# Antibody Fv variants against a DUF6908 domain-containing protein

The target is a DUF6908 domain-containing protein: MQTILHILKSAGGWNPGLSLTIDNAPYMPLVIEALDELGPCGLPALSVAHYGEQNGDLMRDPEMCFELSLAGSIADLNPFYYRNDYIGCEQWSRFITGTDYAYVCNLHRQHVSFAKVWDRNLQSQGFAEAFEQQRKQAA

The starting Fv, numbered sequentially along each chain: VH: QVQLVQSGAEVKKPGASVKVSCKAFGYNLNKSMLHWVRQAPGQGLEWVGWILPYNDPTNYAQKFQGRVTMTRDTSISTAYMELSRLRSDDTAVYYCARMIGFSPEPYIWGQGTMVTVSS VL: DIQMTQSPSSVSASVGDRVTIACRASESVQKRLNWYQQRPGKAPQLLIYAASSLQSGVPSRFSGSGSGTDFTLTINSLQPEDFATYYCQQKRGGSSTFGGGTKLEIK

This is the structural model for those sequences.
Amino acid sequence: MQTILHILKSAGGWNPGLSLTIDNAPYMPLVIEALDELGPCGLPALSVAHYGEQNGDLMRDPEMCFELSLAGSIADLNPFYYRNDYIGCEQWSRFITGTDYAYVCNLHRQHVSFAKVWDRNLQSQGFAEAFEQQRKQAA
Amino acid sequence: QVQLVQSGAEVKKPGASVKVSCKAFGYNLNKSMLHWVRQAPGQGLEWVGWILPYNDPTNYAQKFQGRVTMTRDTSISTAYMELSRLRSDDTAVYYCARMIGFSPEPYIWGQGTMVTVSS
Amino acid sequence: DIQMTQSPSSVSASVGDRVTIACRASESVQKRLNWYQQRPGKAPQLLIYAASSLQSGVPSRFSGSGSGTDFTLTINSLQPEDFATYYCQQKRGGSSTFGGGTKLEIK
Repeated sequence: MQTILHILKSAGGWNPGLSLTIDNAPYMPLVIEALDELGPCGLPALSVAHYGEQNGDLMRDPEMCFELSLAGSIADLNPFYYRNDYIGCEQWSRFITGTDYAYVCNLHRQHVSFAKVWDRNLQSQGFAEAFEQQRKQAA
Repeated sequence: QVQLVQSGAEVKKPGASVKVSCKAFGYNLNKSMLHWVRQAPGQGLEWVGWILPYNDPTNYAQKFQGRVTMTRDTSISTAYMELSRLRSDDTAVYYCARMIGFSPEPYIWGQGTMVTVSS
Repeated sequence: DIQMTQSPSSVSASVGDRVTIACRASESVQKRLNWYQQRPGKAPQLLIYAASSLQSGVPSRFSGSGSGTDFTLTINSLQPEDFATYYCQQKRGGSSTFGGGTKLEIK
């Protein structure tokens, strides 16, 4: 999710309480939020979502949750959760059960693959540029 | 298996401080954030704040800013909440809790610590 | 801080009844809303997370709905063990606020 990493860098990085809504008509708004809990490996976690609307109810289409890791100057986003409210899909590719870490290898690969496709779409739709315009106008 | 065990009940006078401990068993406090929640007798739940493991960032409810300090000692797997300049309306049960909303596991709460502030 | 207004503050009902509890936020919390059950002398227990997702081990007679500012907990066909106090909690943006609670009493 390089588009998300660029937006995070422009917003001053991950912090507790991070909450961004990026409007980019005609596309669904992109919402990026720090989670108030750590991910399954104990790293900072964030939610990335598009919200649709059905009869006044917000519908995740989709939401993915990622752990943020930093290795020197390199940042990476590792997915662990997917949700789509329109199809009733909820998936945990990495999670804690009791004291144990669970890793669902095939599902995790599907989440990584989906995130790559989503990132290309966000780039082509101009969400990084939309965020920069939004940030400059709010100043 | 996984437990949070809190320190015992305390009686304090107004103006004093209290430090409540919360010891974690069966998981690594270095990889967990902890919430603190209080409940006055016969009243509702009130969120006090949380602490993260990465350089110990904290976030406190506005009501407690300047009076609460949350810390941890990972060498003994223990978190602490210290509340200063106590008032009679700080009388409550104080809970530590691990709240993981993106896990199939239930939340884990400590047993609570009664803090009584009376003159 | 985001304020949470919970109503009613108490409700009397009979076993087998359907009960609805409402929670309103002072600003949008999207779907970042939890529901808890607390029995006397016990720590709270999570029922619903993310507005409508049922926590593992919670009976299907509990359901949650809503998004943004208006949320509802529904209990279908009340059982004796459901007489307790219920709280909503918002968890948007790294801070948290509980509603004032709803005490569910036997009629």

All structures and binding outcomes described here are computed predictions, and none has been measured in an assay.

## Step 1: VH K31Y

VH K31, in CDR-H1, makes no lasting contact with the target. With tyrosine in its place, the modelled interface deteriorates. The variant cannot be placed reliably on the target, so contacts offer no explanation. The starting Fv remains the parent sequence, the best so far and the base for further substitution.

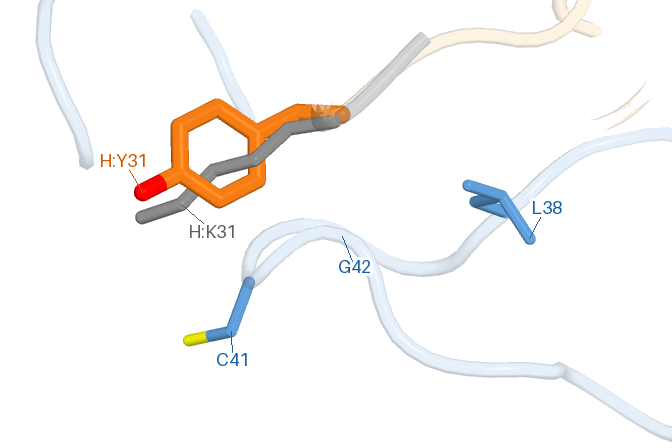
VH K31Y, with the old side chain in gray, the new one in orange, and target L38, C41 and G42 in blue. Only one of the repeated predictions is pictured each time, with dashes for its possible hydrogen bonds; only those that persist from model to model count as bonds in the text.

## Step 2: VL R32Q + VL A50V

VL R32 in CDR-L1 forms salt bridges with target E33 and E63 and a hydrogen bond to S47, while VL A50 in CDR-L2 grazes target R60. The pair comes out behind in the prediction and is dropped. No dependable binding geometry emerges. Removing a positive charge from an acidic patch is a plausible cause, although the valine may contribute.

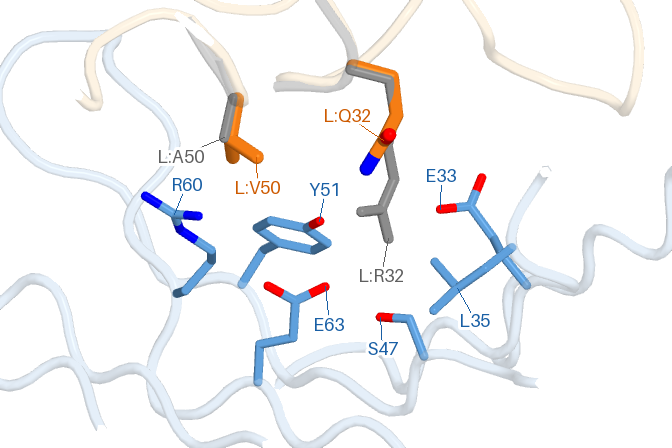
VL R32Q + VL A50V, overlaid on the parent's pose near target E33, S47, R60 and E63.

## Step 3: VH K31R + VL Q30I

VH K31 has no stable partner, and VL Q30 in CDR-L1 rests against target Y51 and L58. The predicted effect is strongly positive, and both substitutions enter the parent sequence.

VH R31 hydrogen-bonds to the target backbone at L38 and G39 and touches I96. VL I30 keeps the glutamine's partners and adds target V31. Elsewhere, VH R98 gains a salt bridge with target E37. Better anchoring of the target loop and a better hydrophobic match may both help, but their shares cannot be separated.

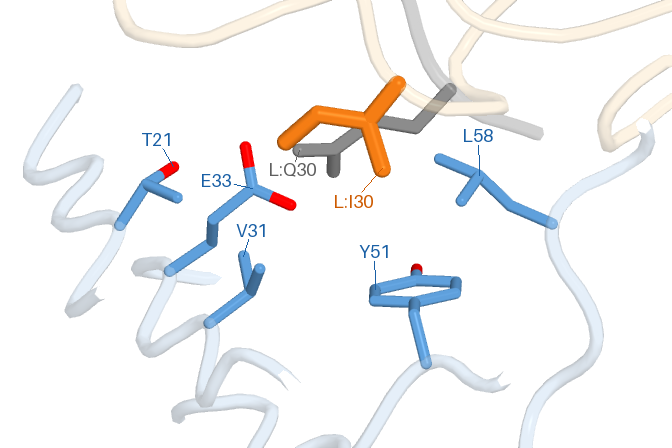
VL Q30I with target V31, Y51 and L58.

## Step 4: VH Y54G

VH Y54 in CDR-H2 lies against target L38 and P44. Removing its side chain is computed to be unfavorable, so tyrosine stays. Glycine holds no persistent contact, which probably leaves this nonpolar patch uncovered.

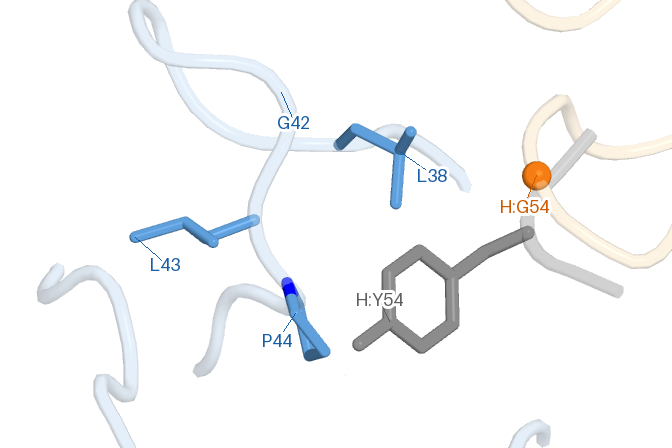
VH Y54G beside target L38, L43 and P44.

## Step 5: VL I30F

VL I30 sits among target V31, Y51 and L58. Phenylalanine comes out level in the prediction, and the parent sequence keeps isoleucine. The ring contacts target V31 and Y51 but not L58, suggesting that this surface accepts either an aliphatic or an aromatic partner.

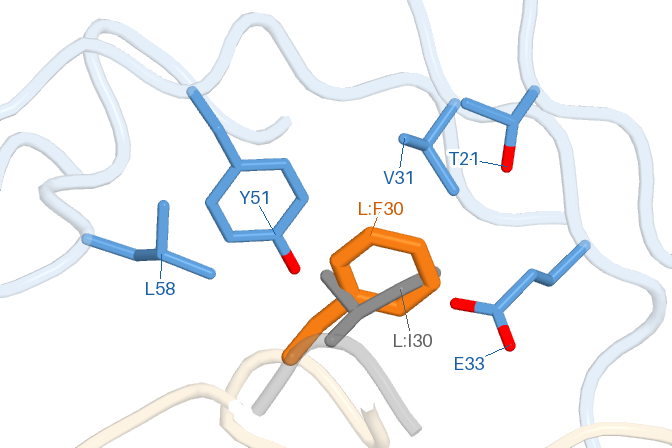
VL I30F near target V31, Y51 and L58.

## Step 6: VH S103R

VH S103 in CDR-H3 hydrogen-bonds through its backbone to target E37. Arginine leaves the modelled interface about as good as before and is not adopted. It settles against target Y81, while VH F102 loses contact with target Y81 and C65, so gain and loss may cancel.

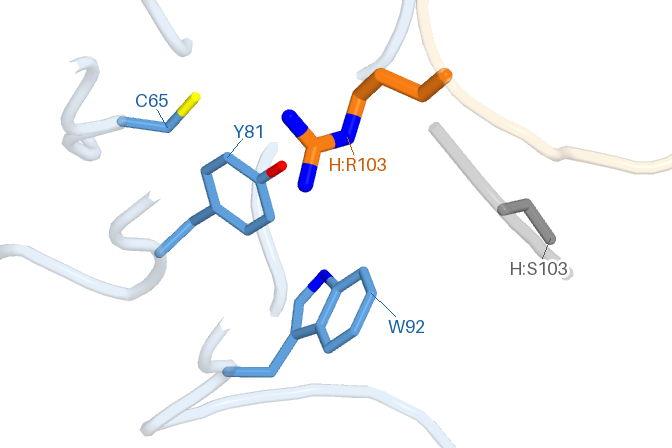
VH S103R with target C65, Y81 and W92, the parent overlaid on the variant's pose.

## Step 7: VL K91F + VL G93T

In CDR-L3, VL K91 forms a salt bridge with target D36, and VL G93 brushes target G17, S19 and E33. The modelled interface deteriorates sharply, and neither substitution is kept. The variant's position on the target is uncertain. Added bulk at either site could disturb the loop's fit, but the cause cannot be assigned to one substitution or to the lost charge.

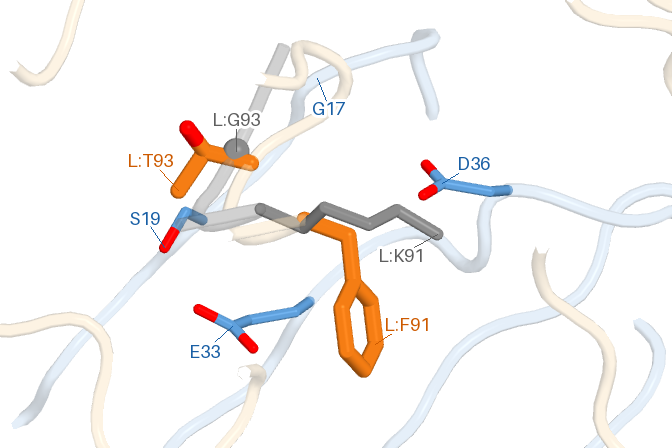
VL K91F + VL G93T with target G17, S19, E33 and D36.

## Step 8: VH F102K

VH F102 in CDR-H3 is surrounded by target L35, E63, C65, Y81 and W92, and its backbone hydrogen-bonds to E37. Lysine comes out ahead in the prediction and joins the parent sequence.

VH K102 keeps the bond to target E37 and the packing with L35, C65 and Y81. It adds a backbone hydrogen bond to target W92 and a salt bridge with E63, which VL R32 gives up. Its methylene chain apparently substitutes for the ring while its amine complements the acid, enough to offset the nearby positive charge of target R60.

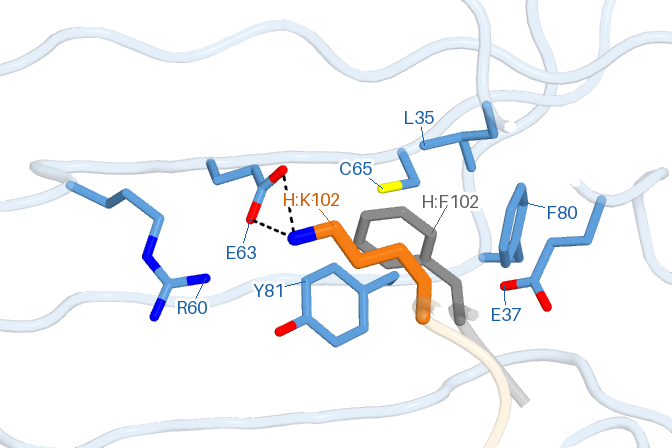
VH F102K among target L35, R60, E63, C65 and Y81.

## Step 9: VH G101Y

VH G101 in CDR-H3 only skims target D36 and E37. Tyrosine is computed to be highly unfavorable, and glycine is retained. VH Y101 meets target L35 and bonds through its backbone to E37, but VH R31 loses hydrogen bonds to target L38 and G39 while gaining one to P40. The ring may win its contacts by displacing its neighbors.

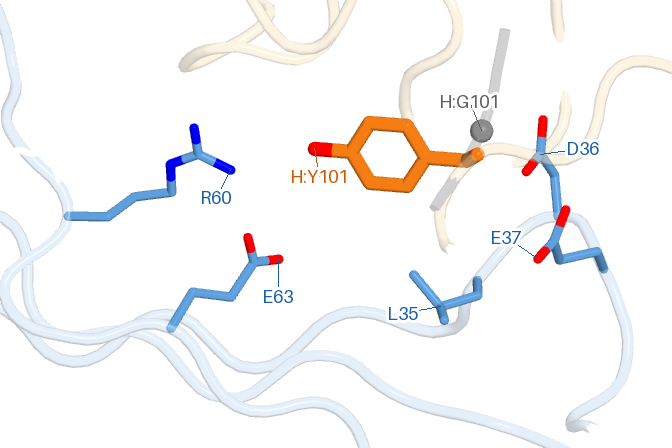
VH G101Y near target L35, D36 and E37.

## Step 10: VH P53H + VH P104N

VH P53 in CDR-H2 lightly touches target L38, and VH P104 in CDR-H3 leans on target W92 and F95. This variant falls far behind in the prediction and is set aside. Histidine remains a marginal contact, and asparagine keeps target W92 but loses F95. Such modest changes hardly explain the large effect, so one or both prolines may be needed to hold a loop in shape.

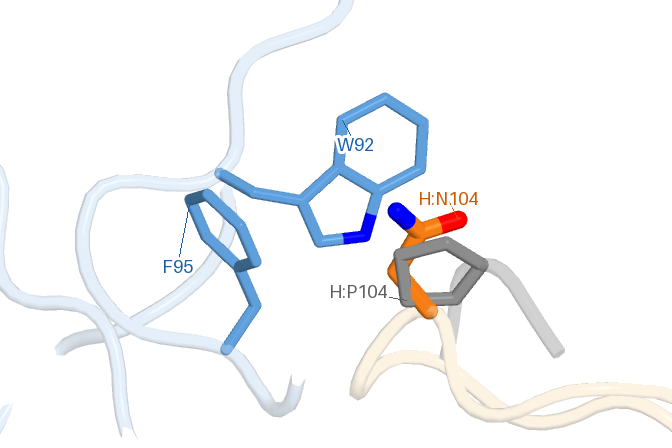
VH P104N beside target W92 and F95.

## Step 11: VH L52F

VH L52 in CDR-H2 contacts target P16. With phenylalanine the modelled interface improves, and the substitution is carried forward. The ring keeps target P16 and extends to W14, D36, E37 and L38. A broader side chain likely fills space that leucine leaves open, outweighing the loss of VH P104's contacts with target W92 and F95.

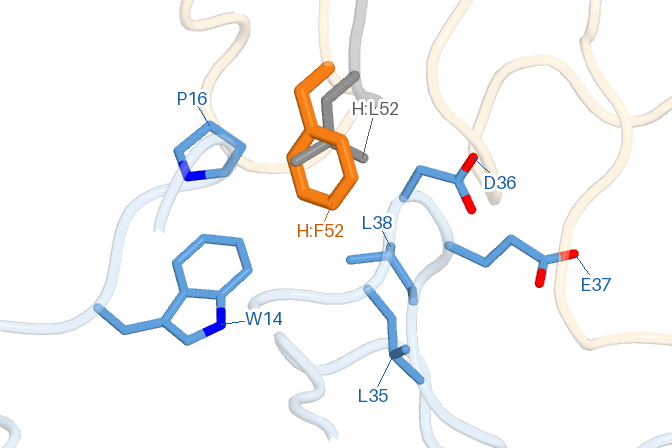
VH L52F with target W14, P16, D36, E37 and L38.

## Step 12: VH Y54L + VL R92I

VH Y54 now covers target L38, L43 and P44, while VL R92 in CDR-L3 hydrogen-bonds to target S19 and T21. Together the substitutions have a negative predicted effect, and the parent sequence stands. Leucine reaches only target P44, and isoleucine, with no polar side-chain group, merely grazes target S19 and E33. Lost packing, lost hydrogen bonds or both could be responsible.

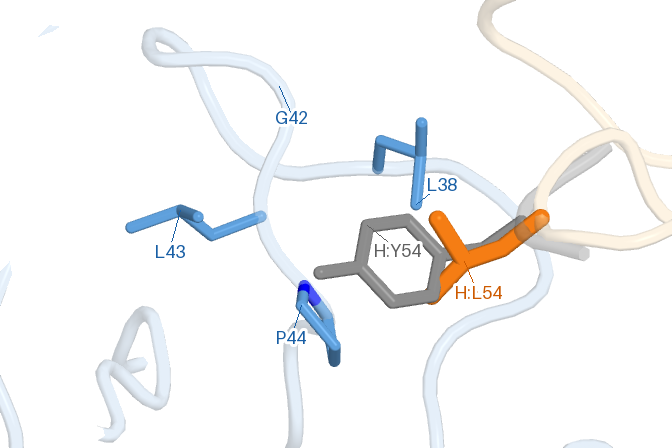
VH Y54L near target L38, L43 and P44.

## Step 13: VH G101M

VH G101 still lies at the edge of contact with target D36 and E37. Methionine comes out behind in the prediction and is discarded. It scarcely engages target D36, while the contacts around E37 rearrange and VH S103 loses its backbone bond there. As with tyrosine, a large side chain seems hard to accommodate.

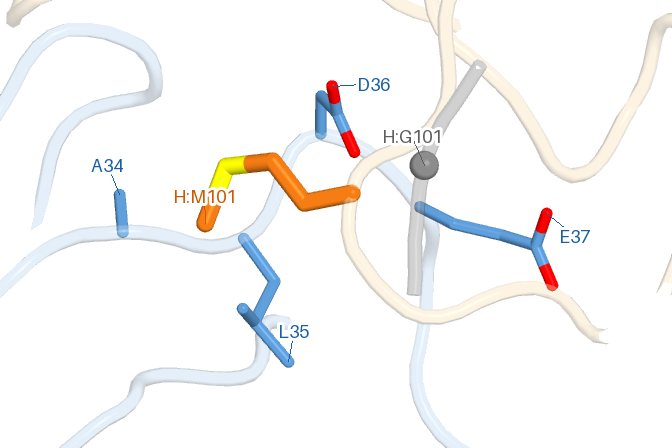
VH G101M alongside target L35, D36 and E37.

## Step 14: VH S32T + VL K91I

VH S32 in CDR-H1 abuts target E37, and VL K91 pairs with target D36. The predicted effect is neutral, leaving the parent sequence unchanged. Threonine preserves the serine's contact, whereas isoleucine has no regular partner. The salt bridge therefore looks dispensable, unless threonine compensates for its loss.

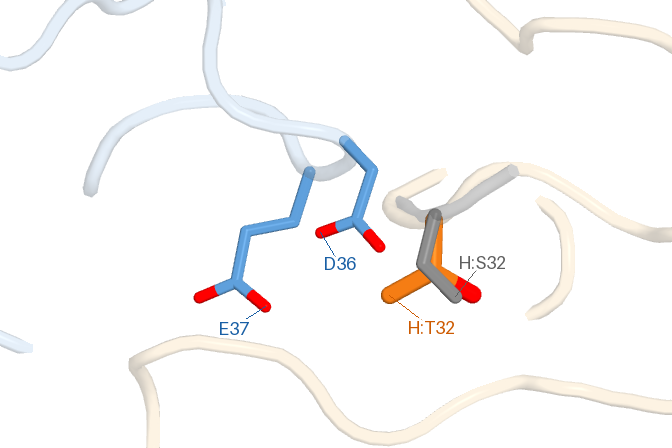
VH S32T beside target D36 and E37.

## Step 15: VH Y54A

The ring of VH Y54 spans target L38, L43 and P44. When it is cut back to alanine, the modelled interface deteriorates, so tyrosine remains. Only a faint contact with target L38 survives. A methyl group is probably too short to cover the patch, in line with the glycine variant.

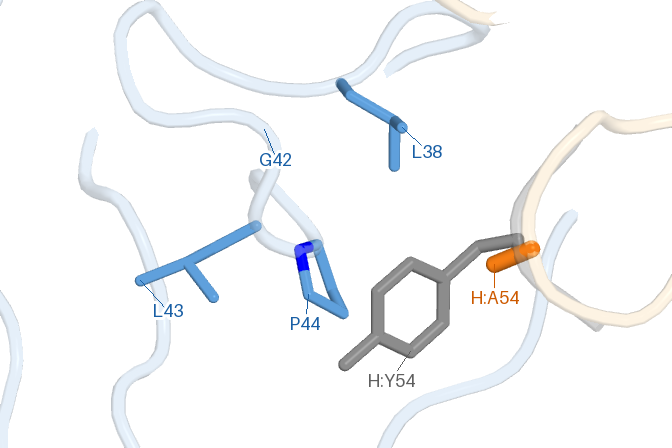
VH Y54A with target L38, L43 and P44.

## Step 16: VH N30V + VH Y54T

VH N30 in CDR-H1 just reaches target L38, part of the patch that VH Y54 covers along with L43 and P44. The combination is computed to be unfavorable and is not kept. Both new residues only brush target L38. Given the other variants at VH 54, loss of the ring is the likelier cause, though valine is not tested alone.

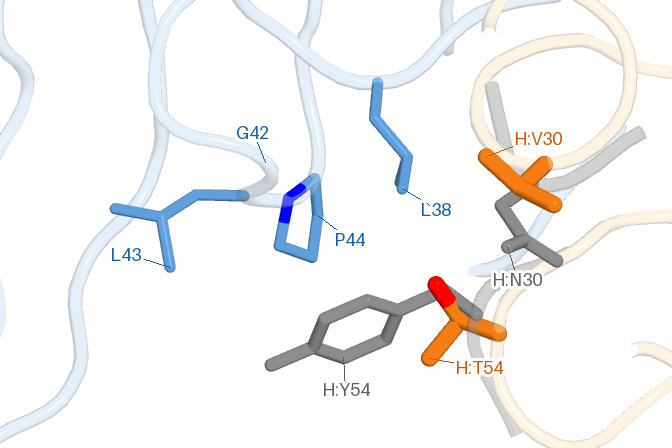
VH N30V + VH Y54T near target L38, L43 and P44.

## VH K31R + VH L52F + VH F102K + VL Q30I

The best design of the series is the parent sequence from step 11, far ahead of the starting Fv in the prediction: VH: QVQLVQSGAEVKKPGASVKVSCKAFGYNLNRSMLHWVRQAPGQGLEWVGWIFPYNDPTNYAQKFQGRVTMTRDTSISTAYMELSRLRSDDTAVYYCARMIGKSPEPYIWGQGTMVTVSS VL: DIQMTQSPSSVSASVGDRVTIACRASESVIKRLNWYQQRPGKAPQLLIYAASSLQSGVPSRFSGSGSGTDFTLTINSLQPEDFATYYCQQKRGGSSTFGGGTKLEIK

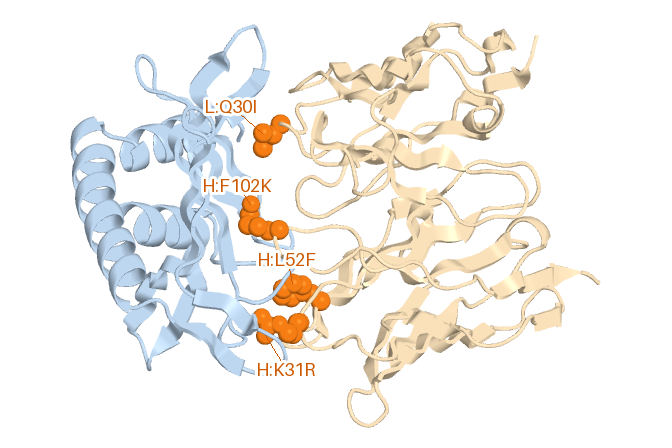
The whole final complex, with the target in pale blue, the Fv in pale orange and side chains that differ from the start as orange spheres.

## What the predictions favor

The modelled interface centers on the target loop from L35 to G39. The predictions favor hydrogen bonds to its backbone, supplied by VH R31 and VH M33, and aromatic side chains over the neighboring nonpolar surface. VH F52 bridges from this loop to target W14 and P16, while VH Y54 covers target L38, L43 and P44. At VL 30, isoleucine and phenylalanine serve about equally against target V31 and Y51.

The favored design also meets target acids with positive charges: VH R98 with E37, VL R32 with E33, VL K31 with D57 and VH K102 with E63. Only the last is supported by a single substitution, and that site appears to prefer a long nonpolar stem with a charged tip. The charge of VL K91 seems less important.

The predictions argue against smaller, nonaromatic residues at VH 54, bulky ones at VH 101 and tyrosine at VH 31. On the weaker evidence of paired substitutions, they also favor keeping VH P53, VH P104, VL R32, VL R92 and VL G93.